The site on this histone acetyltransferase from Tatumella poses a mixed chemical problem: aromatic side chains lie among acidic and amide groups across helices, strands and loops, so an antibody has to cover greasy surface while accommodating its polar neighbours. All structures and binding effects here are computed, and none has been tested experimentally.

The target sequence is: MAVKYQKVDPQMDLFEVYKEHMQPFIQDLFGWDEQFQKQGFSRALRREDFRWVIIDDVKAGIIHRQAENENIKISLLVIFRQFQRRGYGYRLMTSLVDSTGAGKTLTWNCLKNNVPALALYDKIEATERTETDYFYCYTYQNPRLVRNQ

The starting Fv is: VH: EVQLVESGAEVKKPGASVKVSCKASGYRFTVGFMHWVRQAPGQRLEWMGWINNLNGNTKYSQKFQDRVTITRDTSASTAYMELSSLRSEDTAIYYCARAEYRVFGNQPPTNTGGFDYWGQGTLVTVSS VL: QSALTQPASVSGSPGQSITISCTGTSSDIGDDDYVSWFQQHPGKAPKLMLYDVSNRPSGVSSRFSGSKSGNTASLTISGLQAEDEADYYCSSGTSSNTVVFGGGTKLTVL

The predicted pose of the binder on its target:
């Protein structure tokens, strides 16, 4: 079935979802500073941009996306633990790539120590993968030109 | 627990060089920056430079850039600061300090400028 | 080359609140620049009291608070105690990825 999106519940503790997903990787490399993380969360991840990810009629995860001109940036992508290892991450990423319009881009970053996510993202035929000290940075660019018709 | 242990006090003559070491423990040394800060007797703190322990890149204060060299040995979890052409006004306590190196989500790292752990200080005395 | 401007000294009585200012140029303390505060007792290494303007490290008393407005950061110590008598330094990261310290403020508790 197709991937569907639904607005998250107003009272959902999205910071705890973020923390459970990201804390192991951030703690491992940098240490976890709860104050810094809460400030970053409130500053960068607007609540209205969160969606449930619905696959096979279940709420399998959470996504946060930011529109930036002709680019969509994936800021957070979570498949809940009970739904992992079912190909849902691959189906979600393929759906996002396929829905990227002509002349548009999709970008996302991944910590180098997030091995499971890297294994997923390396299966996605991104246009480019670049590298910083701690991240792999992925870009998919739809090769189709925008036509005046 | 994070610890930064510096090498012992040094007495030098003008024109010599000094190399102070800073051995880190209790955290992953290659993550983040090591800074060097000095304090002459009765004077303010003075930033000298930083090294990125992962890739070895450095940035130096304009005041010291012609005389300071900051290096590291990742296998020993140790940073070094070498100051050449010493003068009497270089008499000071030399500190290493770990910069807080923070990441939120999948965004580029933020250097908050918070030196959360400091070495005990190395007194370098330059006298004729 | 530039230093952040702090008052040379401030004083207060036990139980009072005091505020220490730290002023720079926009390139030294701007909207995106991070300010830290350090306490230094005689003969000791500096101790981080606040980072990122207002965040307290674990183990630092809630009597220490910080703020920033324009190019000026402030450290406030409430419920002043004798052990707060020390030198206080601010620092900021510059837009060129260097660090600048303030000149220091001697706090005397009367």
């Amino acid at each position: 079935m197709a991937v569907k999106y639904q607005k998250v519940d107003p009272q959902m503790d999205l910071f705890e979802v973020y923390k459970e997903h990201m804390q192991p990787f951030i703690q491992d490399l940098f240490g976890w500073d709860e104050q810094f993380q809460k400030q970053g969360f409130s500053r960068a991840l607007r609540r209205e941009d969160f969606r449930w990810v619905i696959i096979d009629d279940v709420k399998a995860g959470i996504i946060h996306r930011q529109a930036e001109n002709e680019n969509i940036k994936i800021s957070l992508l979570v498949i809940f633990r009970q739904f992992q290892r079912r190909g849902y991450g691959y189906r979600l990423m393929t759906s996002l790539v396929d829905s990227t319009g002509a002349g548009k881009t999709l970008t996302w970053n991944c910590l180098k120590n997030n091995v499971p996510a890297l294994a997923l993202y390396d299966k996605i035929e991104a246009t480019e993968r670049t590298e910083t000290d701690y991240f792999y940075c992925y870009t998919y660019q739809n090769p189709r030109l925008v036509r005046n018709q | 627990e994070v610890q930064l242990v510096e090498s012992g006090a040094e007495v030098k003559k003008p024109g010599a060089s000094v190399k102070v070491s800073c051995k880190a423990s209790g955290y992953r040394f290659t993550v983040g920056f090591m800074h060097w800060v000095r304090q002459a007797p009765g004077q303010r703190l003075e930033w000298m430079g930083w090294i990125n322990n992962l890739n070895g890149n450095t940035k130096y204060s304009q005041k010291f850039q012609d005389r300071v060299t900051i290096t590291r040995d990742t296998s020993a979890s140790t940073a070094y600061m070498e100051l050449s052409s010493l003068r009497s006004e270089d008499t000071a306590i030399y500190y290493c300090a770990r910069a807080e190196y923070r990441v939120f989500g999948n965004q580029p790292p933020t250097n908050t400028g918070g030196f959360d752990y400091w070495g005990q200080g190395t007194l370098v005395t330059v006298s004729s | 080359q530039s230093a952040l401007t702090q008052p040379a000294s401030v004083s207060g009585s036990p139980g009072q609140s005091i505020t220490i200012s730290c002023t720079g140029t926009s390139s030294d303390i701007g909207d995106d620049d991070y300010v830290s505060w350090f306490q230094q007792h005689p003969g000791k290494a500096p101790k981080l009291m606040l980072y990122d303007v207002s965040n307290r490290p674990s183990g630092v008393s809630s009597r220490f608070s910080g703020s920033k407005s324009g190019n000026t950061a402030s450290l406030t110590i409430s419920g002043l105690q004798a052990e707060d008598e020390a030198d206080y330094y601010c620092s900021s990261g510059t837009s060129s990825n260097t660090v600048v310290f303030g000149g220091g403020t001697k706090l005397t508790v009367l």

Binder residues carry HC or LC for the heavy or light chain, and unprefixed residues belong to the target. Numbering is sequential along each chain and follows no antibody scheme. Each candidate is compared with the reference, the best design so far, which is initially the starting Fv.

The first candidate is HC V103K in CDR-H3, where valine rests against F30 and makes a backbone hydrogen bond to Q37. In sum, the prediction is a large setback. The lysine cannot be placed reliably, perhaps because a long, charged side chain is costly to bury beside F30.

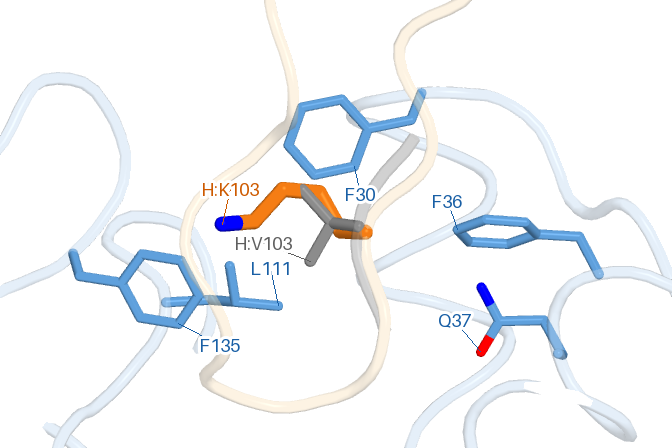
HC V103K is shown with F30, Q37 and F135, the old side chain in gray, the new in orange and target residues in blue. Throughout, dashed lines are the polar contacts of just the one model drawn; the text follows the consensus of the predictions, so the two can differ.

HC Y101R replaces a CDR-H3 tyrosine lying against F30 and Y134. Versus the reference, it is predicted to bind worse. Arginine keeps both contacts and adds a salt bridge to D133, which suggests that a ring suits these aromatic neighbours better than a flexible cation does.

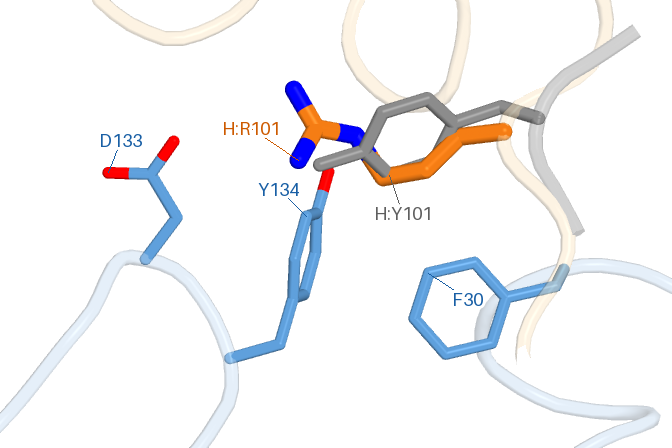
HC Y101R is shown with F30, D133 and Y134.

In CDR-H2, HC N52R changes an asparagine that hydrogen-bonds to D133. Compared with the reference, it gives looser modelled binding. Arginine leans on D133 and forms a salt bridge, but the pairing may not repay the cost of accommodating so large a side chain.

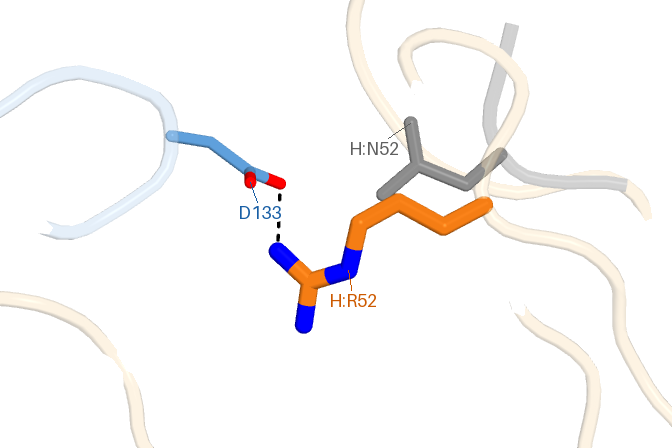
HC N52R is shown with D133.

HC F104H alters the CDR-H3 phenylalanine nestled among Y18, F36, Q37, G40, F41, A44 and L45. The computed verdict is a major setback. Histidine retains only F36 and G40, probably because its smaller, polar ring fills this largely hydrophobic pocket poorly.

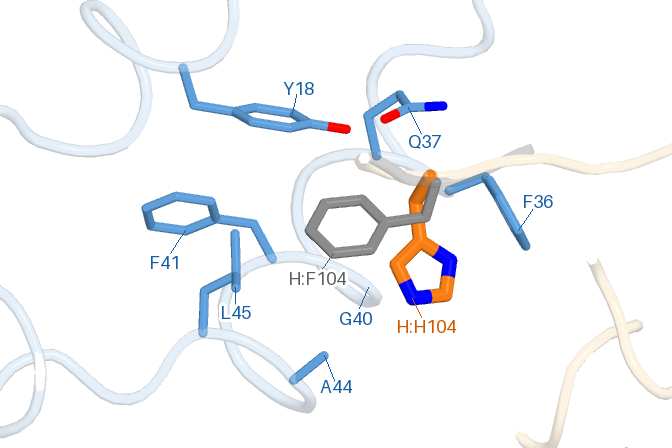
HC F104H is shown with Y18, F36, Q37, G40, F41, A44 and L45.

Further along that loop, HC N106W replaces an asparagine that touches N109 and forms a backbone hydrogen bond with it. Against the reference, it is expected to bind worse. Tryptophan contacts L45, K73 and S75 instead, and the new packing apparently fails to make up for leaving N109.

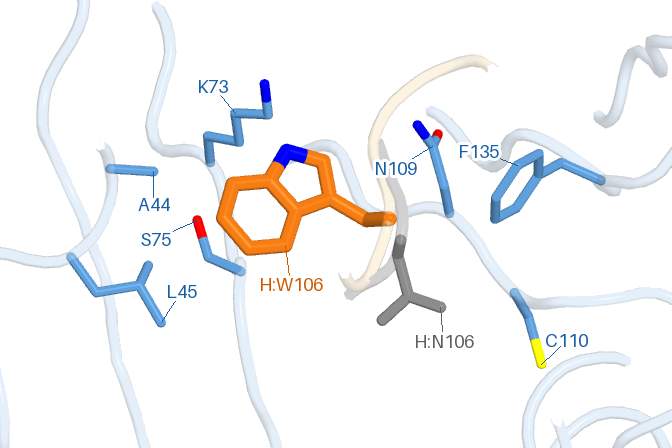
HC N106W is shown with L45, K73, S75 and N109.

HC R28E reverses the charge of a CDR-H1 arginine that forms a salt bridge with D28. The edit produces looser predicted binding than the reference. Glutamate finds no lasting contact, and HC F104 loses its packing against F36. Repulsion from D28 is a plausible cause.

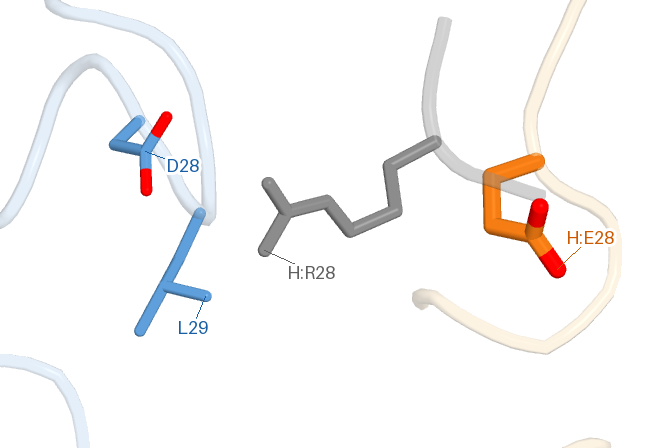
HC R28E is shown with D28 and L29.

HC N55H changes another CDR-H2 asparagine that hydrogen-bonds to D133. On balance, the models call it a setback. Histidine keeps the bond and adds packing against D133, so the contacts leave the loss unexplained.

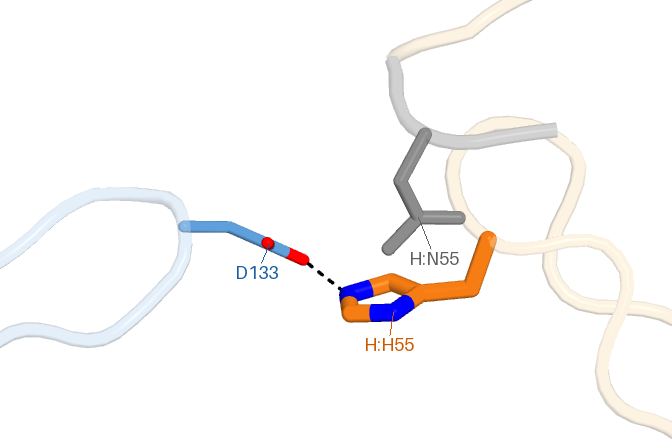
HC N55H is shown with D133.

HC N52D swaps the amide that hydrogen-bonds to D133 for a carboxylate of similar size. Versus the reference, it is predicted to bind better, and it is carried forward. The aspartate sits near the like charge of D133, which would ordinarily be unfavorable, so local chemistry does not explain the gain. Elsewhere, LC D52 acquires a backbone hydrogen bond to Q39, possibly reflecting a shift in how the Fv sits.

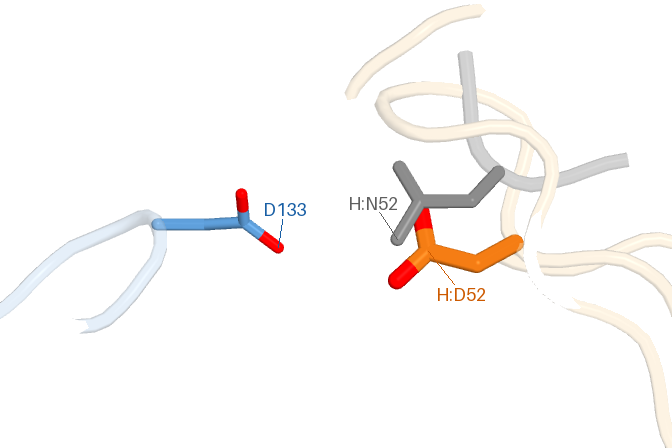
HC N52D is shown with D133.

HC G105H adds a side chain to the CDR-H3 glycine whose backbone hydrogen-bonds to Y18. Compared with the new reference, it yields far looser computed binding. The bond survives, histidine touches Y18, S75 and L76 and hydrogen-bonds to the S75 backbone, and HC P109 meets Y134. These added contacts cannot account for the loss; the loop may need glycine's small size or backbone freedom.

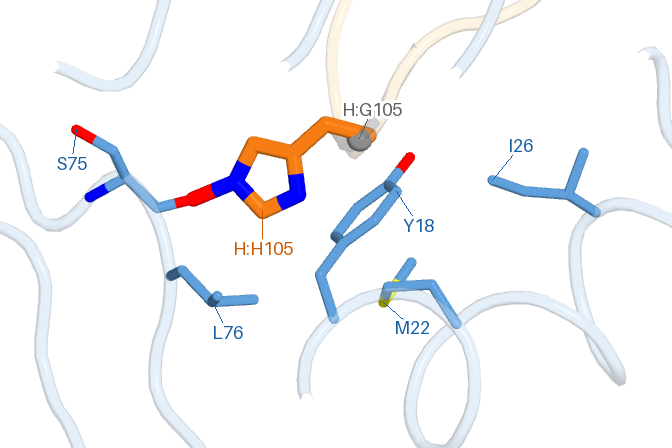
HC G105H is shown with Y18, S75 and L76.

HC L54K replaces a CDR-H2 leucine resting on D133 and Y134. The predicted result is an improvement, and the edit joins HC N52D in the reference. Lysine touches the same residues without a salt bridge. Its methylenes probably preserve the packing, while its charge may ease the repulsion between D133 and HC D52.

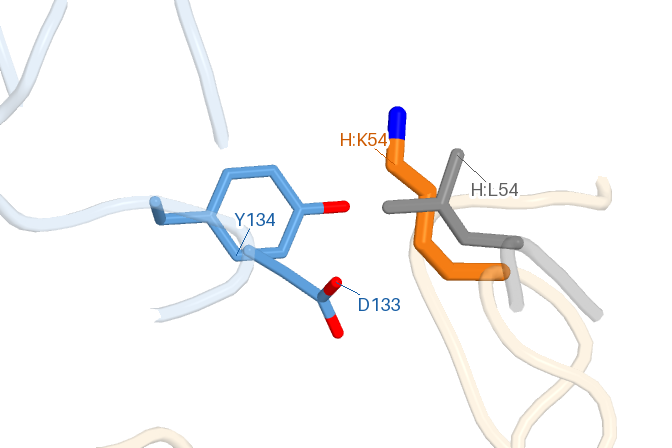
HC L54K is shown with D133 and Y134.

HC Y101H puts a smaller ring where tyrosine meets F30 and Y134. Against the reference, it is expected to bind better, and it too is kept. Histidine holds both contacts and adds a hydrogen bond to Y134. Packing is also gained between HC V103 and F135, HC F104 and F36, and HC P109 and Y134, although LC D52 loses a salt bridge to R43. Unlike the earlier arginine, a compact polar ring may let CDR-H3 settle more closely.

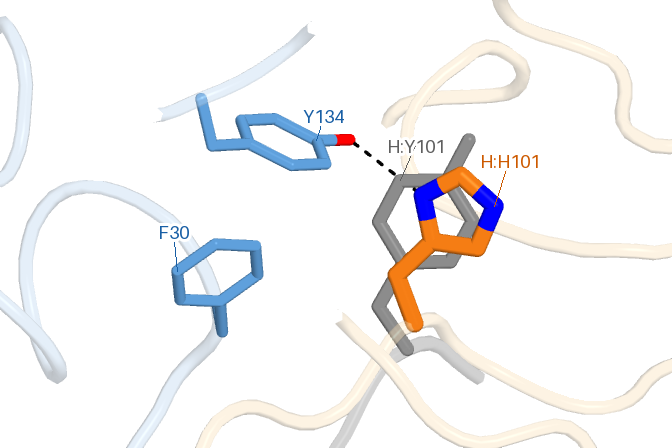
HC Y101H is shown with F30 and Y134.

HC P108K changes a CDR-H3 proline that only grazes F135. Relative to the reference, it produces looser modelled binding. Lysine merely brushes T132 and F135, so the likely cost is the loss of proline's restraint on the loop.

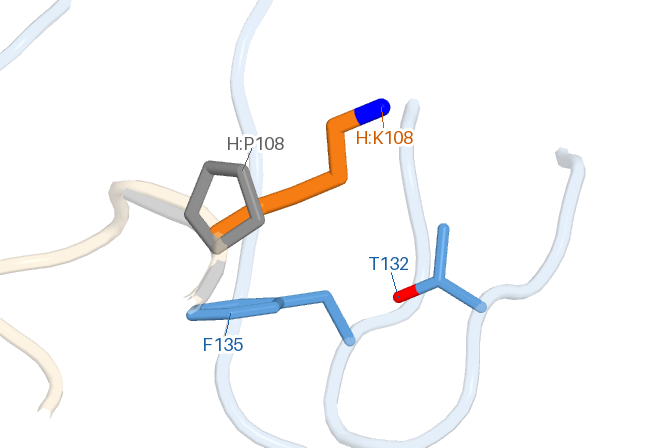
HC P108K is shown with T132 and F135.

HC R28K returns to the CDR-H1 arginine, which in the current reference hydrogen-bonds to the backbones of D28 and L29 and lies against L29. The prediction amounts to a neutral change, and arginine stays. Lysine keeps only the bond to D28, suggesting that a long, positive donor is enough here.

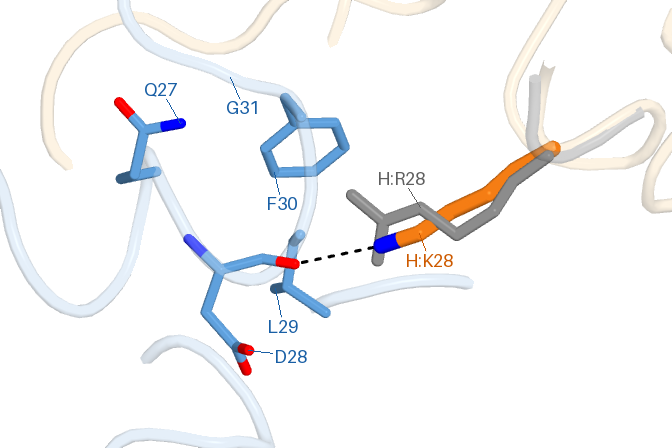
HC R28K is shown with D28, L29 and their neighbours.

In CDR-L2, LC D52Q neutralizes an aspartate that makes a backbone hydrogen bond to Q39. Versus the reference, it is predicted to bind about equally well, and it is not retained. The bond persists, as one might expect of a backbone interaction. Glutamine gains contact with F36 while HC V103 loses F135, and these changes may cancel.

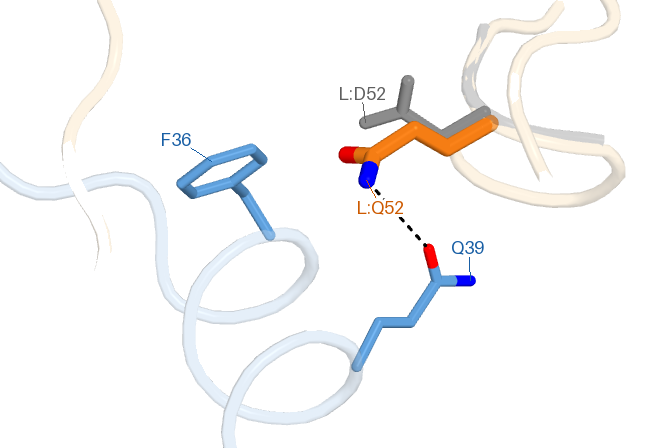
LC D52Q is shown with F36 and Q39.

LC S54Y enlarges a CDR-L2 serine that scarcely reaches Q39. Compared with the reference, it gives roughly equivalent computed binding, so serine remains. Tyrosine makes the same glancing contact, presumably leaving most of its ring in solvent.

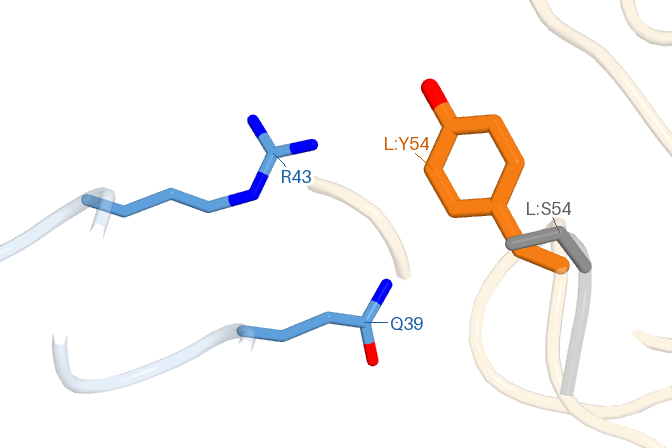
LC S54Y is shown with Q39 and R43.

HC R28H puts histidine in place of the arginine that engages the backbones of D28 and L29. The modelled outcome is a large setback. Histidine has no stable contact, and packing is lost between HC K54 and D133, HC N106 and F135, and HC P109 and Y134. New hydrogen bonds link HC D52 to Y134 and HC N57 to D133, while HC E100 approaches the like charge of D33. A shorter, mostly neutral residue probably cannot hold this edge as arginine and lysine do, allowing the pose to shift.

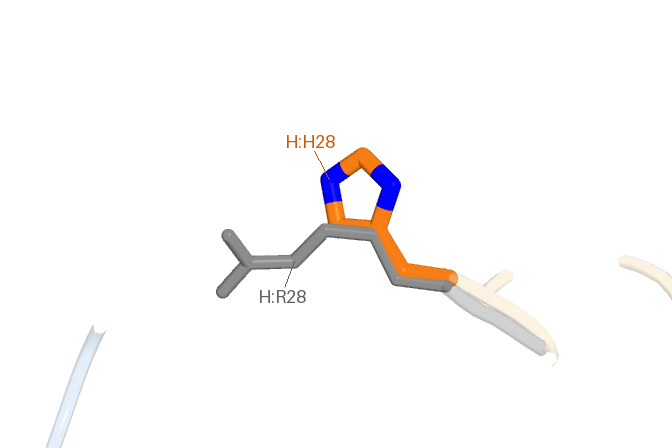
HC R28H is shown with the old binder laid onto the new pose and no target residue close enough to draw.

The best design carries HC N52D/L54K/Y101H and is predicted to bind far better than the starting Fv, with a confidently modelled interface.

Its sequence is: VH: EVQLVESGAEVKKPGASVKVSCKASGYRFTVGFMHWVRQAPGQRLEWMGWIDNKNGNTKYSQKFQDRVTITRDTSASTAYMELSSLRSEDTAIYYCARAEHRVFGNQPPTNTGGFDYWGQGTLVTVSS VL: QSALTQPASVSGSPGQSITISCTGTSSDIGDDDYVSWFQQHPGKAPKLMLYDVSNRPSGVSSRFSGSKSGNTASLTISGLQAEDEADYYCSSGTSSNTVVFGGGTKLTVL

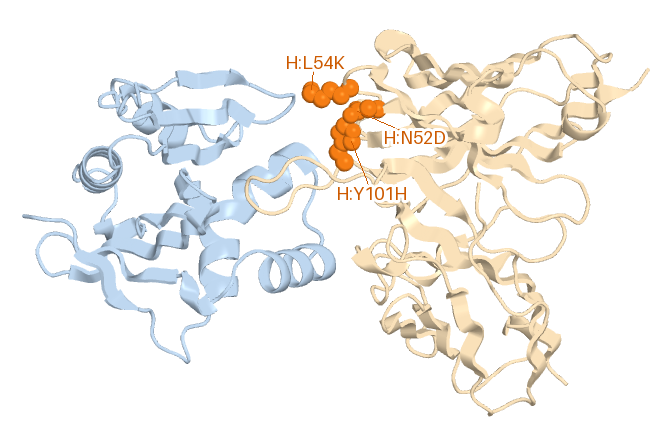
The whole final complex is shown with the target in pale blue, the binder in pale orange and the side chains that differ from the start as orange spheres.

The predictions favor an interface built around CDR-H3: a compact, hydrogen-bonding ring at HC 101 against F30 and Y134, a small hydrophobe at HC 103, and phenylalanine at HC 104 in the pocket lined by Y18, F36 and F41. They also favor keeping HC G105, HC N106 and HC P108, probably in part for the shape these give the loop. Near D133, the preferred set is aspartate at HC 52, lysine at HC 54 and asparagine at HC 55, while HC 28 calls for arginine or lysine beside D28.

HC R102 and LC Y51 engage D33, and LC D33 pairs with R43, though no candidate tests these contacts; the edits at LC 52 and LC 54 make little predicted difference. The models disfavor charge at HC 103, a polar ring at HC 104, bulk at HC 105 or HC 106, and a shorter or acidic residue at HC 28. They also disfavor arginine at HC 52 or HC 101, where even a new salt bridge to D133 comes with weaker predicted binding.